The target is a putative NUDIX domain from Talaromyces marneffei: MAPEVRVGVGVFVLYSSQESSTNPRFVMGKRLNSHGSGTYALPGGHLEFGETPEDCAIREVLEETGLEISEPKFLTATNDYMPAEGKHYITLFMVCVRKNEEQVPQVLEPHKCESWDWVSWEDLKSATDEQNNARDNDVLERPLFLPLLNLARQRPETVPRIE

The starting design is a minibinder of 81 residues: NEKEREEKVDEIIRIITDILRQMFQSGDINIEVLRMLISMVQKLIKENKDNPRLQIILKHQEKLLREILEEAEEEEKKKKQ

Co-folded model of the target and the binder:
């Protein structure tokens, strides 16, 4: 089986349209039973053939959380090489808000995701610092899925926000 | 009204996902319950053909349940060999 580079989409679903420009809140969940099991990630998934990143973001958020979202905007991209898992992704990060801010994210894939929680950008940076300073045997409070870790490491000033 | 109908279906989906969560937490995957859940989801798909949001969610739920069922059936087959 030939190795291939895939395109993934990760979606910052912001808590509200009135989020802090420096410390917005967004949804994050703990992965189960797949590559990156036990790590925290954004809702998202593979870009399908013929699909736009915007449509992928809408579909994946809906499938995984039941949330209807505003038209997503492109934020940035990361290059995510996972040799231990034999995977390599370009991850497109998208930003949006819920169409209805009273809508609560559901765990629609309970075998693949443990929970959805609202976290802040500061929480993400703290988790990144913990992971960067961890020794081999350290137990991380909030280990991050590689693309999210790469985003925080490579683009710490690229804060998700609605313009 | 359509909003009330959608809310009722969303509640049924929560019940389905809660049952599924309990199976995975206990480690006791019940094949007959999975078949029942698939039938319920199939019925909801037919009853809500005019709701694009529910179609996406429900069809994805059916896909997930079928994948879990197939894996559970394969595991049971291995135990009998």
């Amino acid at each position: 089986m030939a190795p291939e580079v895939r395109v993934g989409v990760g979606v910052f679903v912001l808590y509200s349209s009135q989020e802090s420009s420096t410390n917005p809140r967004f949804v994050m969940g703990k992965r189960l039973n797949s590559h990156g099991s036990g790590t925290y990630a954004l809702p998202g998934g593979h870009l399908e053939f013929g699909e736009t990143p915007e449509d992928c973001a809408i579909r994946e958020v809906l499938e995984e959380t039941g949330l209807e979202i505003s038209e997503p905007k492109f934020l940035t991209a990361t290059n995510d090489y996972m040799p231990a898992e034999g995977k390599h992704y370009i991850t497109l990060f998208m930003v949006c808000v819920r169409k209805n801010e009273e809508q609560v994210p559901q765990v629609l894939e309970p075998h693949k995701c443990e929970s959805w929680d609202w976290v802040s950008w500061e929480d993400l940076k703290s988790a990144t610092d913990e992971q960067n300073n961890a020794r081999d045997n350290d137990v991380l409070e909030r280990p991050l899925f590689l693309p999210l870790l790469n985003l925080a490491r490579q683009r710490p000033e690229t804060v998700p926000r609605i313009e | 009204n359509e909003k009330e109908r959608e809310e009722k279906v969303d509640e049924i989906i929560r019940i389905i996902t809660d049952i599924l969560r309990q199976m995975f937490q206990s480690g006791d995957i019940n094949i007959e319950v999975l078949r029942m859940l698939i039938s319920m989801v199939q019925k909801l798909i037919k009853e809500n053909k005019d709701n694009p949001r529910l179609q996406i969610i429900l069809k994805h739920q059916e896909k997930l349940l079928r994948e879990i069922l197939e894996e559970a059936e394969e595991e049971e087959k291995k135990k009998k060999q």

The site on the target comprises a helix bearing Leu62 and Glu63, the adjoining loop with Gly66 and Glu68, and a second loop running from Gln106 to His111. The binder's first helix lies against this second loop, while its third helix reaches all three elements. All structures and outcomes here are computed by a structural model and remain untested by experiment.

The first variant changes arginine 14 to isoleucine and isoleucine 57 to methionine, and is predicted to stabilize the complex. In the first helix, Ile14 settles against the target's Gln106, which arginine only grazed. In the third, Met57 keeps the contact with the target's Leu62. The binder's Glu6 also escapes a like-charge approach to the target's Glu68, although its Arg53 loses a hydrogen bond to the backbone of Gly66. Closer packing and less repulsion may both contribute. This variant becomes the parent sequence.

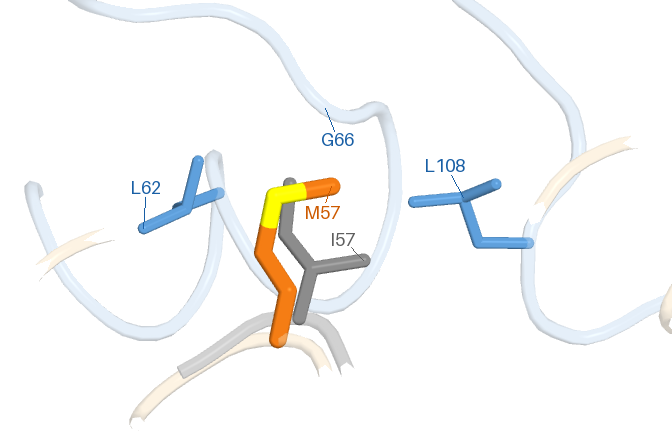
Isoleucine 57 to methionine near the target's Leu62, Gly66 and Leu108, with the old side chain gray, the new one orange and target residues blue. These views use one predicted model apiece and draw its polar contacts as dashes; the discussion ignores those that don't recur across predictions.

With isoleucine 13 to phenylalanine and threonine 17 to phenylalanine, computed binding goes down sharply. In the parent sequence, Ile13 brushes the target's Leu108, and Thr17 rests on Leu108 and Pro110. The variant cannot be placed reliably, so crowding by the two rings is only a plausible explanation.

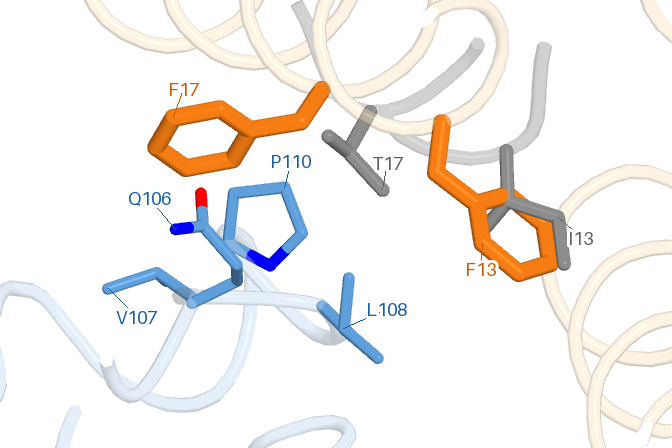
Phenylalanines at binder positions 13 and 17, with the target's Gln106, Val107, Leu108 and Pro110.

Changing histidine 60 to asparagine and glutamine 61 to leucine, both in the third helix, is predicted to destabilize the complex. Like histidine, Asn60 lies against the target's Glu63 and hydrogen-bonds to Glu109. Leucine, however, cannot reproduce the bond from Gln61 to the backbone of the target's Leu108. That is the visible loss, but either substitution could be responsible.

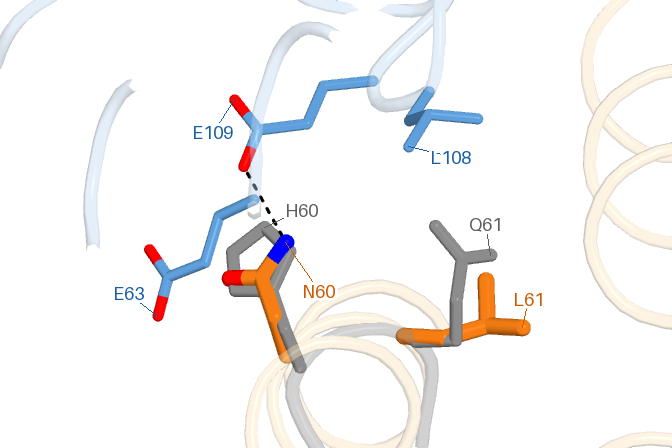
Histidine 60 to asparagine and glutamine 61 to leucine, beside the target's Glu63, Leu108 and Glu109.

The variant with isoleucine 14 to valine and glutamine 61 to serine comes out far behind in the prediction. Val14 still meets the target's Gln106, while Ser61 seems too short to reach the backbone of Leu108. These contacts do not fully explain so large a decline.

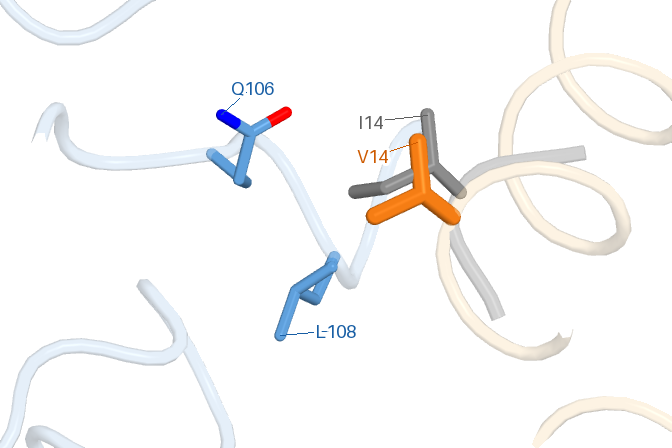
Isoleucine 14 to valine, with the target's Gln106 and Leu108.

Leucine 20 to tyrosine with histidine 60 to arginine leaves computed binding about level. Whereas leucine hardly reached the target's Pro110, Tyr20 leans on it and hydrogen-bonds to the backbone of Leu108. Arg60 forms salt bridges with the target's Glu63 and Glu109 but also approaches the positive Lys112, which may offset the gains. The parent sequence is retained.

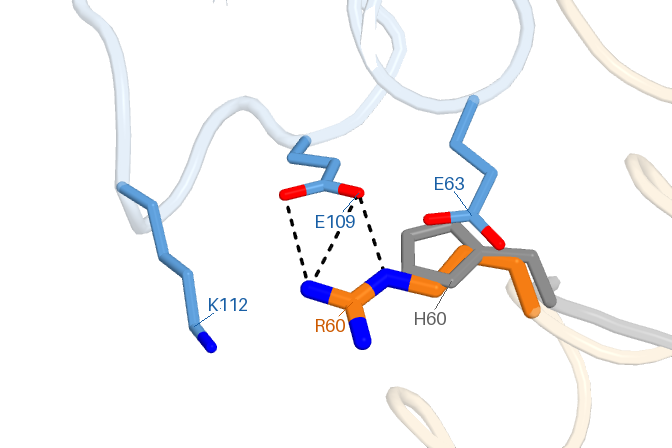
Histidine 60 to arginine among the target's Glu63, Glu109 and Lys112.

When threonine 17 to isoleucine accompanies leucine 20 to tyrosine, the modelled interface deteriorates. Ile17 touches the target's Leu108 and Pro110, as threonine did, and Tyr20 meets Pro110, this time without its hydrogen bond. Extra bulk at position 17 may be unwelcome, though its effect is not isolated.

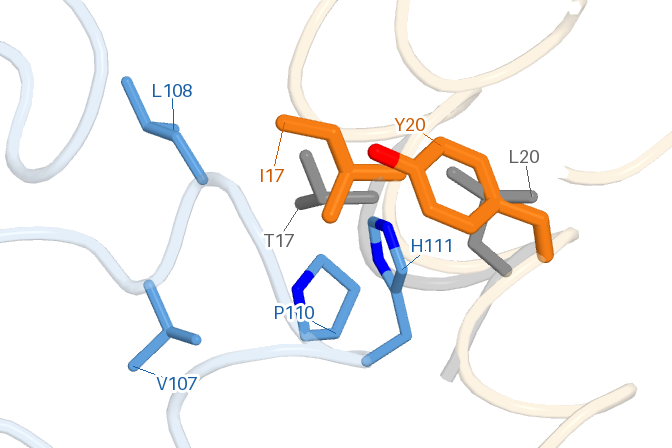
Threonine 17 to isoleucine and leucine 20 to tyrosine, facing the target's Val107, Leu108, Pro110 and His111.

Threonine 17 to phenylalanine with leucine 64 to asparagine is predicted to destabilize the complex severely, and no dependable arrangement emerges. Leu64, in the third helix, had rested against the target's Glu109, and asparagine offers less nonpolar surface. Both variants containing Phe17 lose a clear binding mode, which suggests that the ring fits poorly.

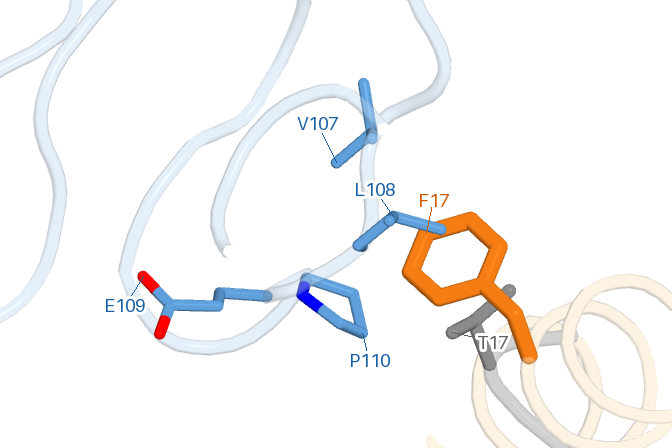
Threonine 17 to phenylalanine, with the target's loop from Val107 to Pro110.

Computed binding goes down steeply with phenylalanine 24 to glutamine and glutamate 67 to tyrosine. The first helix's Phe24 lay against the target's His111, whereas glutamine merely skims Asn33, Pro110 and His111. Tyr67 gives up a marginal contact with the target's Lys112. Loss of the aromatic packing is the likelier cause.

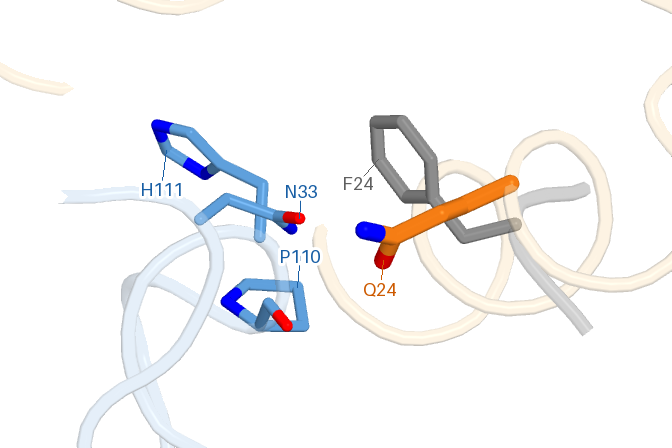
Phenylalanine 24 to glutamine near the target's Asn33, Pro110 and His111.

Methionine 36 to glutamate with arginine 53 to threonine makes little difference to the prediction. Position 36, in the second helix, has no lasting target contact either way. Thr53 preserves packing on the target's Leu62 and Glu68, and its hydrogen bond to Glu68 may compensate for arginine's salt bridge. Neither substitution is adopted.

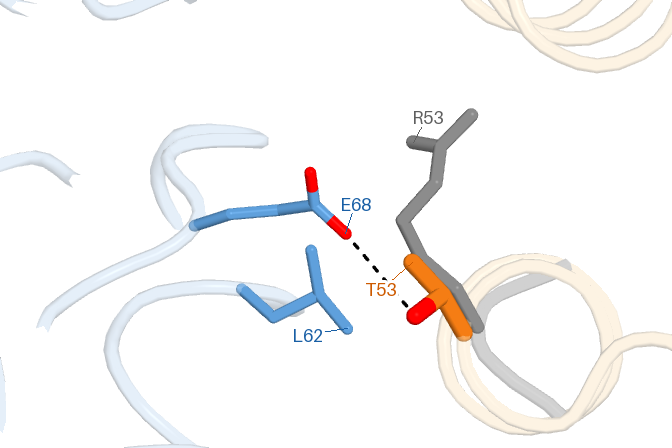
Arginine 53 to threonine beside the target's Leu62 and Glu68.

Leucine 20 to proline and arginine 21 to glutamate put the variant far behind in the prediction. Arg21 had lain against the target's Pro110, with Leu20 barely reaching it, and now the binder has no well-defined placement. Proline may disrupt the first helix, while glutamate brings negative charge toward an already acidic region.

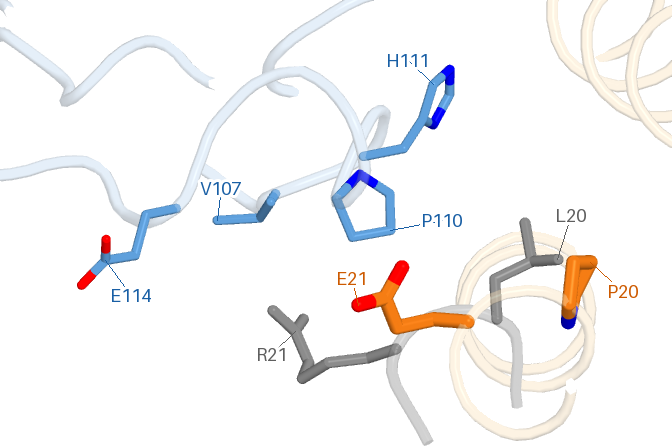
Leucine 20 to proline and arginine 21 to glutamate, with the target's Val107, Pro110, His111 and Glu114.

The modelled interface improves with asparagine 48 to phenylalanine and leucine 64 to methionine. Position 48, in a binder loop, has no steady partner on the target before or after. Met64 extends leucine's contact with the target's Glu109 to include His111, perhaps through its longer, flexible chain. Both substitutions enter the parent sequence.

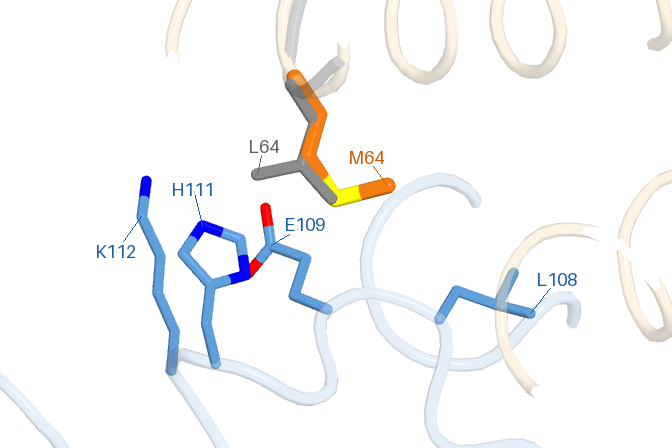
Leucine 64 to methionine, with the target's Leu108, Glu109, His111 and Lys112.

Isoleucine 13 to valine with isoleucine 68 to proline sends computed binding down. Position 13 still only brushes the target's Leu108, and proline loses a faint contact with His111. The binder's His60 gains packing on the target's Glu109, but its Gln61 loses the backbone hydrogen bond. Proline may be distorting the third helix.

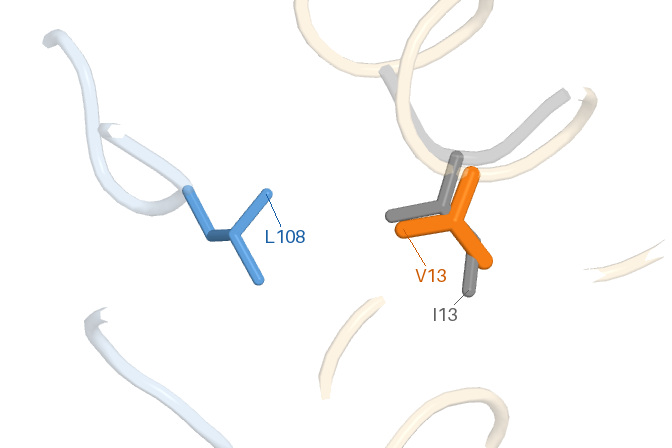
Isoleucine 13 to valine opposite the target's Leu108.

The variant carrying threonine 17 to alanine and lysine 49 to proline comes out ahead in the prediction. Ala17 keeps the target's Leu108 but releases Pro110, and the binder's Ile13 now packs properly on Leu108. A small residue may let the helix sit closer, consistent with the declines involving larger ones, although Pro49 could help by stiffening its loop without touching the target. The binder's Gln61 loses its hydrogen bond here too, so that bond appears dispensable. This variant is the new parent sequence.

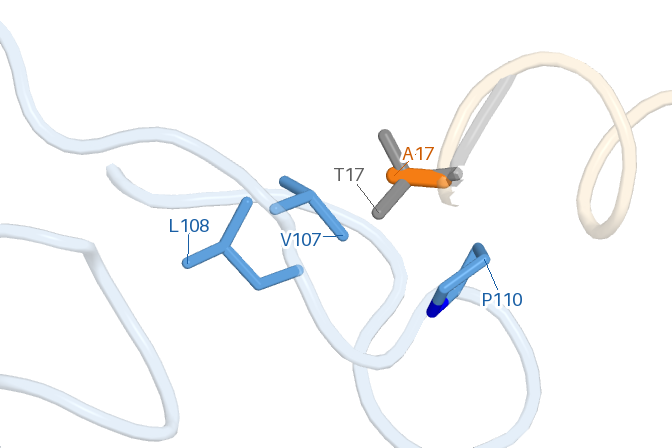
Threonine 17 to alanine, facing the target's Val107, Leu108 and Pro110.

Aspartate 10 to threonine with arginine 53 to threonine is predicted to destabilize the complex. Position 10, in the first helix, makes no steady contact in either form. Thr53 retains the target's Leu62 but this time loses Glu68 entirely. The contrast with the earlier Thr53 variant suggests that engaging this glutamate matters.

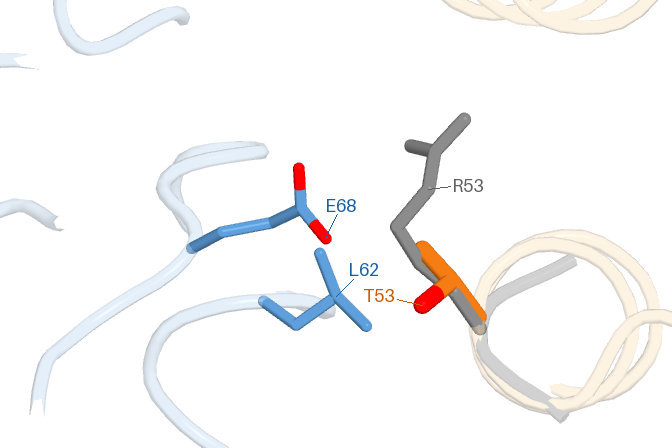
Arginine 53 to threonine, with the target's Leu62 and Glu68.

With leucine 20 to glutamine and isoleucine 56 to valine, the modelled interface deteriorates. Gln20, like leucine, scarcely meets the target's Pro110, and Val56 adds Glu63 to its contact with Leu62. The binder's His60 gains packing on Glu109 and its Gln61 regains the hydrogen bond, while its Ile68 loses the target's His111. These mixed changes offer no clear explanation.

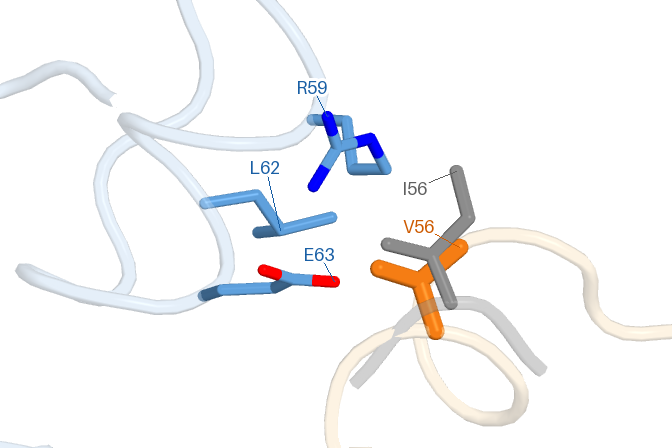
Isoleucine 56 to valine near the target's Arg59, Leu62 and Glu63.

The best design carries Ile14, Ala17, Phe48, Pro49, Met57 and Met64. It comes out far ahead of the start in the prediction, with a confidently modelled interface.

Its sequence is: NEKEREEKVDEIIIIIADILRQMFQSGDINIEVLRMLISMVQKLIKEFPDNPRLQIMLKHQEKMLREILEEAEEEEKKKKQ

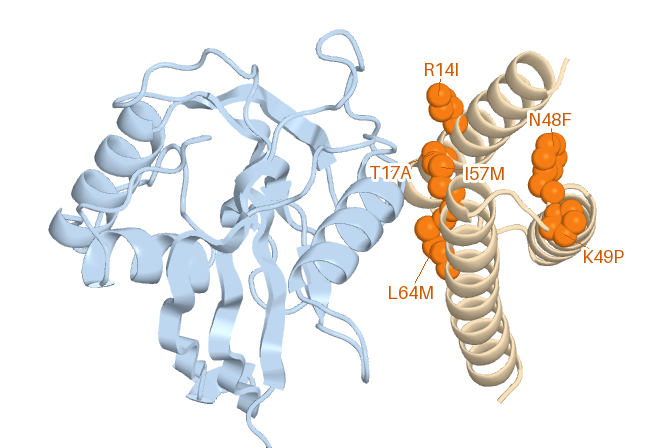
The final complex, with the target pale blue, the binder pale orange and side chains that differ from the start as orange spheres.

Against this target, the predictions favor mostly nonpolar packing along the Gln106 to His111 loop. The binder's Ile14 meets Gln106, its Ile13 and small Ala17 share Leu108, and its Arg21 lies on Pro110. The aromatic Phe24, flexible Met64 and aliphatic Ile68 of the binder gather around the target's His111, while its Ile56 and Met57 cover Leu62. The target's glutamates suit polar partners: arginine at binder position 53 for Glu68, and a hydrogen-bond donor such as histidine at 60 for Glu109.

Although substitutions were tested only in pairs, the predictions argue against bulk at binder position 17, loss of the ring at 24, a small polar residue at 64, negative charge at 21 and proline within the contacting helices.